# Refining a minibinder against a DUF4406 domain

The binder covered a surface of a bacterial DUF4406 domain-containing protein made up mainly of a helix and a nearby strand. The helix offered nonpolar patches alongside an asparagine and an arginine, while the strand offered backbone hydrogen bonds. The 84-residue minibinder met them with its fourth helix and its N-terminal strand.

Target sequence: MGGCKIKERIYISGAITGTFDYIDRFAKAQKRLEEQGYSVINPVSVNSAMPNDTSYEEYMEMAFTMLGMCGSIYMLSGWEKSCGANREYGYALAKDKIIIMEEAE

Starting binder sequence: MKIIRPSPEEKEQIKKLLEIARKFVYEGNSDDVDDLIKFLKSHGVPDDIAEEAAEILQKLAKEFGAEDLAYYLISLYRQLMEKQ

The predicted pose of the binder on its target:
Amino acid sequence: MGGCKIKERIYISGAITGTFDYIDRFAKAQKRLEEQGYSVINPVSVNSAMPNDTSYEEYMEMAFTMLGMCGSIYMLSGWEKSCGANREYGYALAKDKIIIMEEAE
Amino acid sequence: MKIIRPSPEEKEQIKKLLEIARKFVYEGNSDDVDDLIKFLKSHGVPDDIAEEAAEILQKLAKEFGAEDLAYYLISLYRQLMEKQ
Repeated sequence: MGGCKIKERIYISGAITGTFDYIDRFAKAQKRLEEQGYSVINPVSVNSAMPNDTSYEEYMEMAFTMLGMCGSIYMLSGWEKSCGANREYGYALAKDKIIIMEEAE
Repeated sequence: MKIIRPSPEEKEQIKKLLEIARKFVYEGNSDDVDDLIKFLKSHGVPDDIAEEAAEILQKLAKEFGAEDLAYYLISLYRQLMEKQ
């Protein structure tokens, strides 16, 4: 059996405001998802290359473009308090994407 | 990990909500907020919660672009139904 397995592409969504621990939380989630065989888009990594004058609207436009490339979304615990993550969740529901929730510890 | 799989009935409800939200967002019609409240209540959301959601949605319409409001509405609806 000689098939090439195409990895499922997954976008990480979660709260990023108010703390610096979000960088670590997204990175840990990415590592776990990669270990499970996913191809991961981590928007924190992508956004880090943007110039300092990038607007919130520009970041959200980028986020929807990245999420649009994915068949799945991974919601970090605590996402419910983030406006941006809520918008991404609603997009995923509207576009019938596979939605996976991180369970709280 | 927990995988969310909306039922066919939930998908139809989400589709109807998306149509209402898009109309509200792109046309700015305040009657769509009332229709959204009616939709939420008809799906078992308690009256006070449905009315609070409508207040939040009106506030967000002033702060965000029209398309983003629709996606936020869908998220709030799903979260409210999950609590039922």

All structures and binding effects described here were predicted by a model, and none was measured. Residues belong to the binder unless identified as the target's. Each variant was made from, and compared with, the best design so far, called the incumbent.

## 1. D68Y

D68, in the fourth helix, lay against target R87 and formed a salt bridge with it. Tyrosine here was predicted to impair binding. No reliable pose emerged, but the loss of the negative charge facing the arginine was a likely cause.

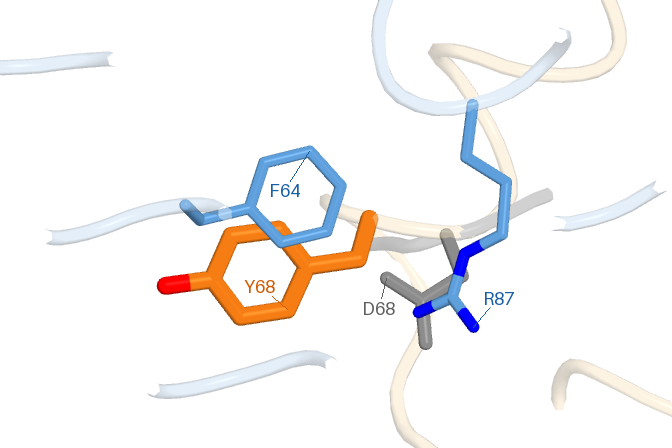
D68Y beside target F64 and R87, with the old side chain gray, the new one orange and target residues blue. Here and below, any dashes link polar atoms that lie close in one sampled model; some don't hold up in repeat predictions, and the text doesn't count them.

## 2. D68Y+Y72G+I74L+Q79Y

All these mutations fell in the fourth helix. D68 had paired with target R87, Y72 covered target C83, N86 and R87, I74 met target G90 and L93, and Q79 touched target W79 while hydrogen-bonding to target N86. Predicted binding was severely impaired, and the binder's placement became uncertain. Losing a charge, a ring and an amide together probably stripped the helix of useful contacts.

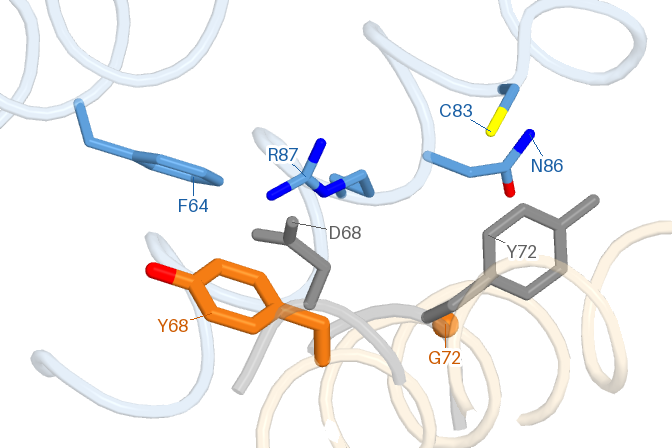
D68Y and Y72G near target F64, C83, N86 and R87.

## 3. L18K+E55K+Y72W+Q79E

L18 and E55, in the first and third helices, had no lasting target contacts, whereas Y72 and Q79 both met target N86. The combination was predicted to impair binding greatly. Without a dependable pose, the bulk of tryptophan could not be separated from the changes in charge.

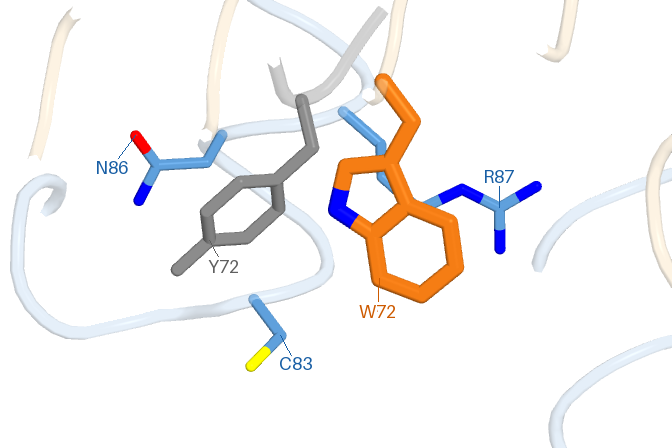
Y72W beside target C83, N86 and R87.

## 4. F64L+S75H

The binder's loop residue F64 rested on target Y56, and S75 hydrogen-bonded to target N86. Mutating both sharply impaired modelled binding, so the starting design remained the incumbent. The complex was poorly defined, though histidine may have been too large for the serine's place.

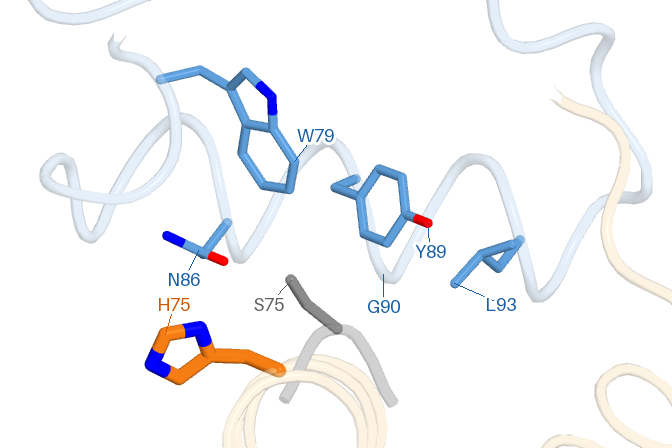
S75H among target W79, N86, Y89, G90 and L93.

## 5. M1S+R78K

The terminal M1 lay against target L33, Q36, Y74 and I100, while R78 in the fourth helix touched target Y89 and L93. This pair was predicted to improve binding greatly, and the variant became the incumbent. K78 kept the arginine's partners, S1 only grazed target I100, M101 and E103, and P6 settled onto target L93. Smaller side chains may have let the binder seat better, but neither mutation was tested alone.

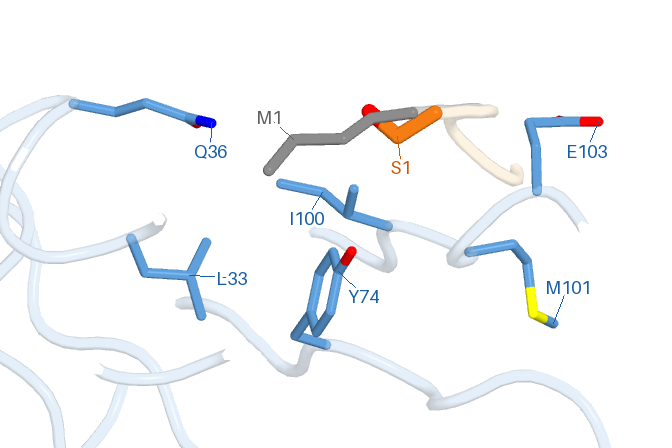
M1S with target L33, Q36, Y74, I100, M101 and E103.

## 6. K78H

K78 lay along target Y89 and L93. Exchanging it for histidine impaired predicted binding. H78 hydrogen-bonded to target Y89 and still touched target L93, which P6 no longer reached. A long, flexible side chain apparently suited this patch better than a short polar ring, despite the added hydrogen bond.

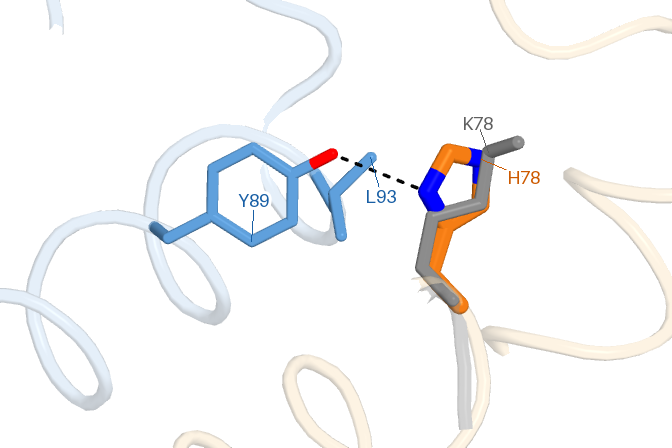
K78H beside target Y89 and L93.

## 7. S1G+I4A+F64W+Y71W

S1 skimmed the target strand, I4 contacted target I99 and M101, and the binder's F64 now rested on target R87. Y71 reached from the fourth helix to target F64, R87, G90, Y91 and A94. The model predicted a large impairment of binding. A4 preserved the strand contacts, W64 added target C83 and Y72 gained target R87, but W71 lost target R87 and A94. A poorer fit at position 71 was one plausible cause, and the smaller nonpolar surface of A4 another.

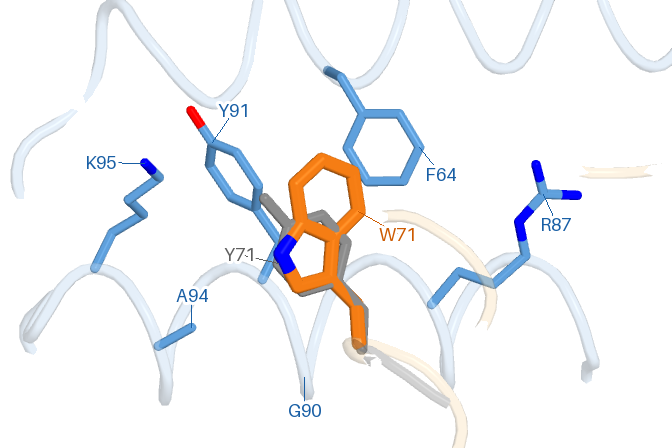
Y71W among target F64, R87, G90, Y91, A94 and K95.

## 8. A53G+L60Y+F64M+L80I

L60, in the third helix, only brushed target C83, and the binder's F64 leaned on target R87. A53 and L80 made no persistent target contact. Together the mutations were predicted to improve binding substantially, and all were carried forward. Y60 now packed against target C83, while M64 kept the arginine contact. Tyrosine's longer reach offered the most visible explanation, although the other mutations could have contributed.

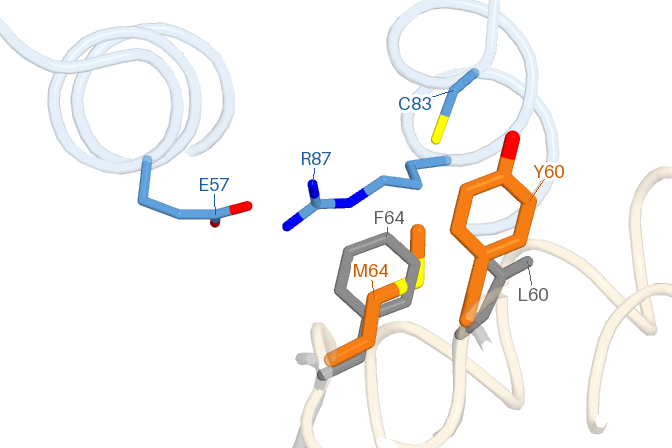
F64M and L60Y near target E57, C83 and R87.

## 9. Y72L

In the incumbent, Y72 touched target C83 and N86. Leucine was predicted to improve binding and was retained. L72 held both contacts and added target R87. D68 stopped packing against that arginine but kept its salt bridge, and S75 lost a contact with target Y89. The compact, branched side chain probably fitted this stretch of helix better than a ring.

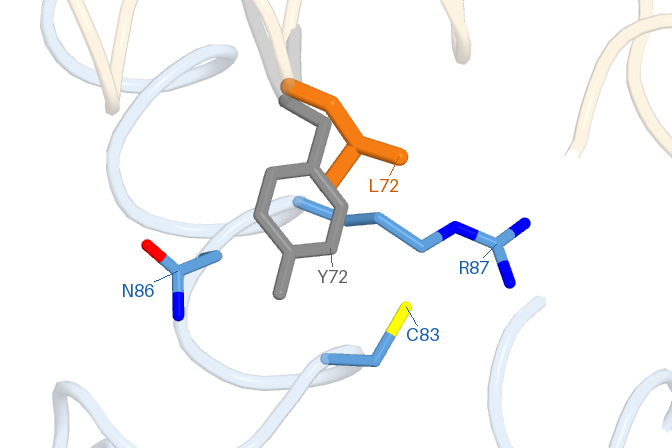
Y72L against target C83, N86 and R87.

## 10. S75M

The small S75 sat against target N86 and hydrogen-bonded to it. Methionine alone was enough to impair predicted binding severely, leaving no trustworthy pose. It removed the hydroxyl and, like the earlier histidine, added bulk, which suggested that the two helices left little room here.

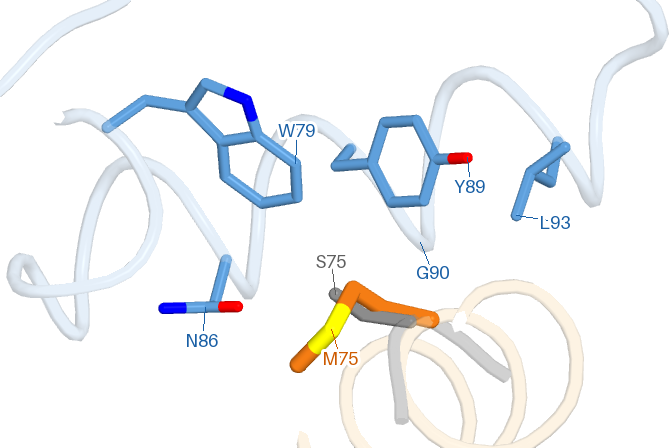
S75M among target W79, N86, Y89, G90 and L93.

## 11. I4E+I74L

I4 paired its backbone with target I99 and packed against both that residue and target M101, while I74 covered target G90 and L93. Binding was predicted to be strongly impaired. E4 kept the strand contacts and added a hydrogen bond to target Y89, but L74 shifted to target A94, and P6 left target L93. Either a charge on a nonpolar patch or the displaced helix packing could have been responsible.

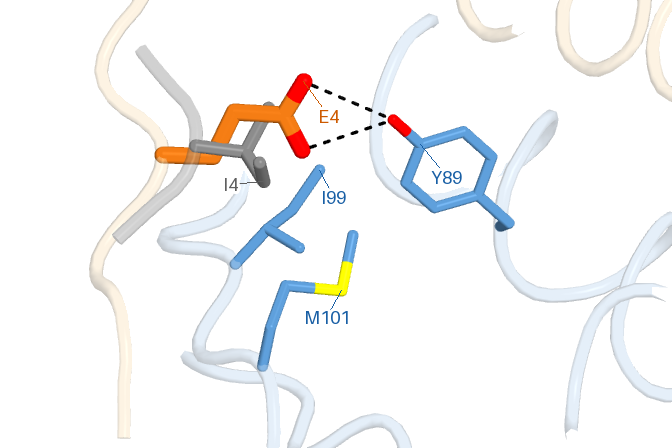
I4E near target Y89, I99 and M101.

## 12. K2A

K2, in the binder's strand, formed a backbone hydrogen bond with target M101. Alanine left predicted binding essentially unchanged and was not adopted. The bond persisted, as expected for an interaction that did not involve the side chain.

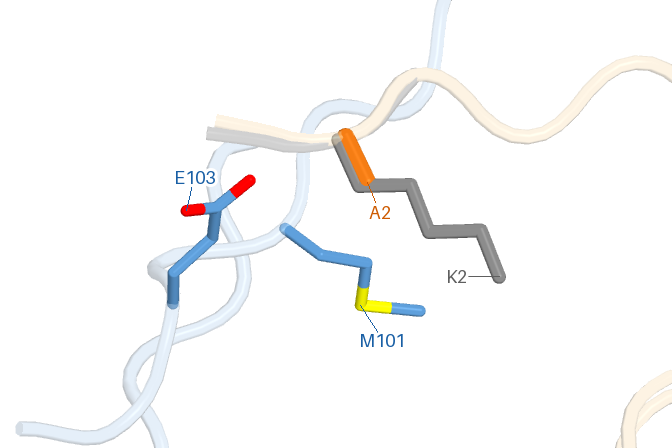
K2A beside target M101 and E103.

## 13. S1K+I4M+K11N+Q79Y

S1 now made a backbone hydrogen bond to target E103, and I4 lay on the target strand. K11, in the first helix, formed a salt bridge with target D96, while Q79 engaged target W79 and N86. These mutations greatly impaired computed binding. No clear arrangement emerged, so the removal of the K11 charge and the Q79 amide remained only possible causes.

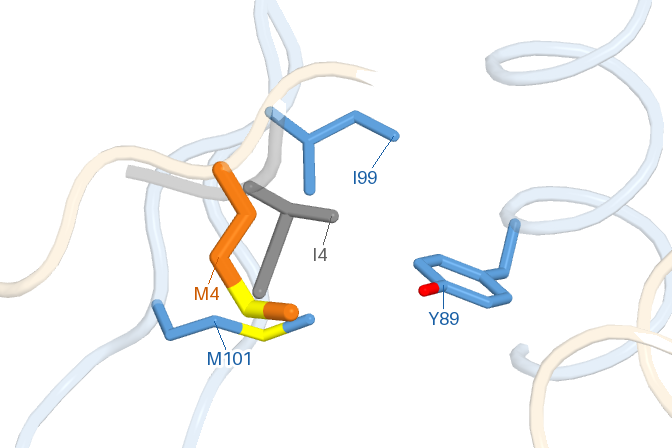
I4M near target Y89, I99 and M101.

## 14. S1M+K2V+D68F+I74M

S1 and K2 made backbone hydrogen bonds to target E103 and M101, D68 paired with target R87, and I74 touched target G90 and L93. A large impairment of binding was predicted, and the binder could not be placed reliably. Losing the aspartate was a reasonable suspect, given the effect of D68Y alone.

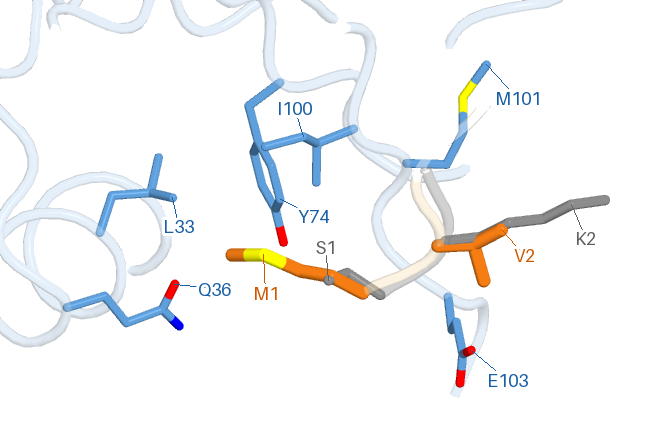
S1M and K2V with target L33, Q36, Y74, I100, M101 and E103.

## 15. S1T+K2Q+K11R+L72Y

S1 and K2 supplied backbone hydrogen bonds, K11 paired with target D96, and L72 spanned target C83, N86 and R87. The variant was predicted to impair binding markedly. Those hydrogen bonds and the salt bridge survived, but Y72 lost target R87, against which D68 packed again. This agreed with the earlier preference for leucine, though the contacts did not fully explain so large an effect.

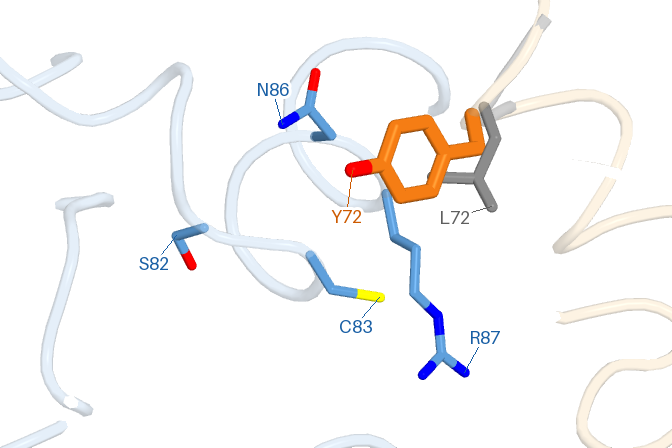
L72Y beside target S82, C83, N86 and R87.

## 16. S1L+I74M

S1 bonded to target E103, and I74 rested on target G90 and L93. With both mutated, predicted binding stayed about the same, and the incumbent was kept. L1 touched target I100, K2 took over the backbone bond to target E103, and S75 gained target Y89. M74 met target G90 and A94, while both it and P6 lost target L93. The gains and losses may have balanced.

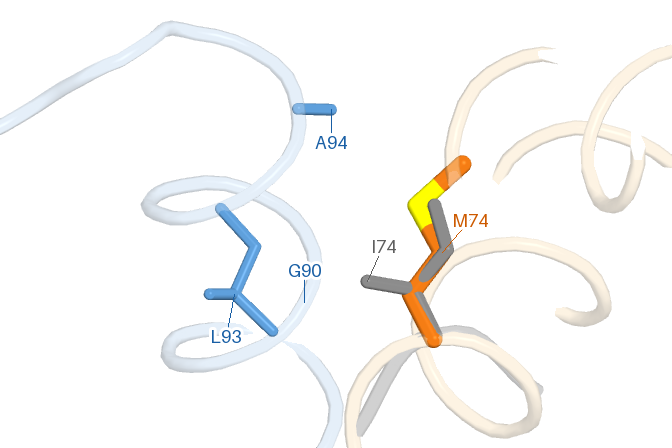
I74M near target G90, L93 and A94.

## What the target wanted from a binder

The best design was variant 9, which carried M1S+A53G+L60Y+F64M+Y72L+R78K+L80I and was predicted to bind far better than the starting design.

Final binder sequence: SKIIRPSPEEKEQIKKLLEIARKFVYEGNSDDVDDLIKFLKSHGVPDDIAEEGAEILQKYAKEMGAEDLAYLLISLYKQIMEKQ

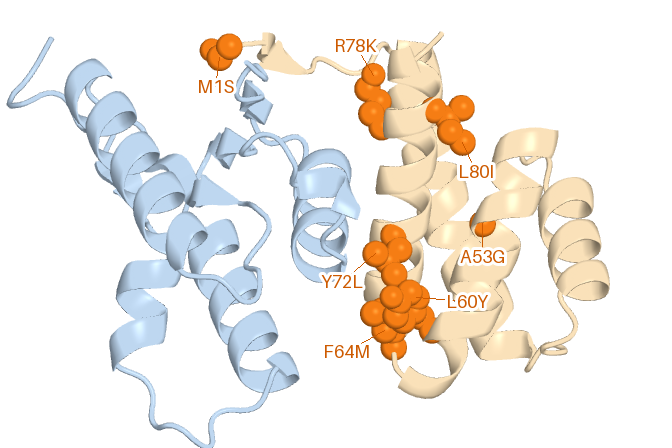
The final complex, with the target pale blue, the binder pale orange and side chains that differ from the start as orange spheres.

The predictions favored a fourth helix fitted closely to the target helix. Y71 made the broadest contact, and leucine at 72 was preferred to tyrosine. A nonpolar residue at 74 covered target G90, and the flexible K78 lay on target Y89 and L93. Polar partners completed this face, with the acidic D68 opposite target R87, and the small S75 and the amide of Q79 opposite target N86. Nearby, Y60 and M64 covered target C83 and R87.

At the N-terminus, the favored designs paired their backbone with the target strand, placed the nonpolar I4 on target I99 and M101, and set the basic K11 against target D96. Positions 1 and 2 tolerated some side-chain variation.

Single mutations argued most directly against tyrosine in place of the acid at 68, bulk at 75 and histidine at 78. The predictions also disfavored a charge at 4, tryptophan at 71 and replacement of Q79, but only in combination with other mutations, so those cautions were less certain.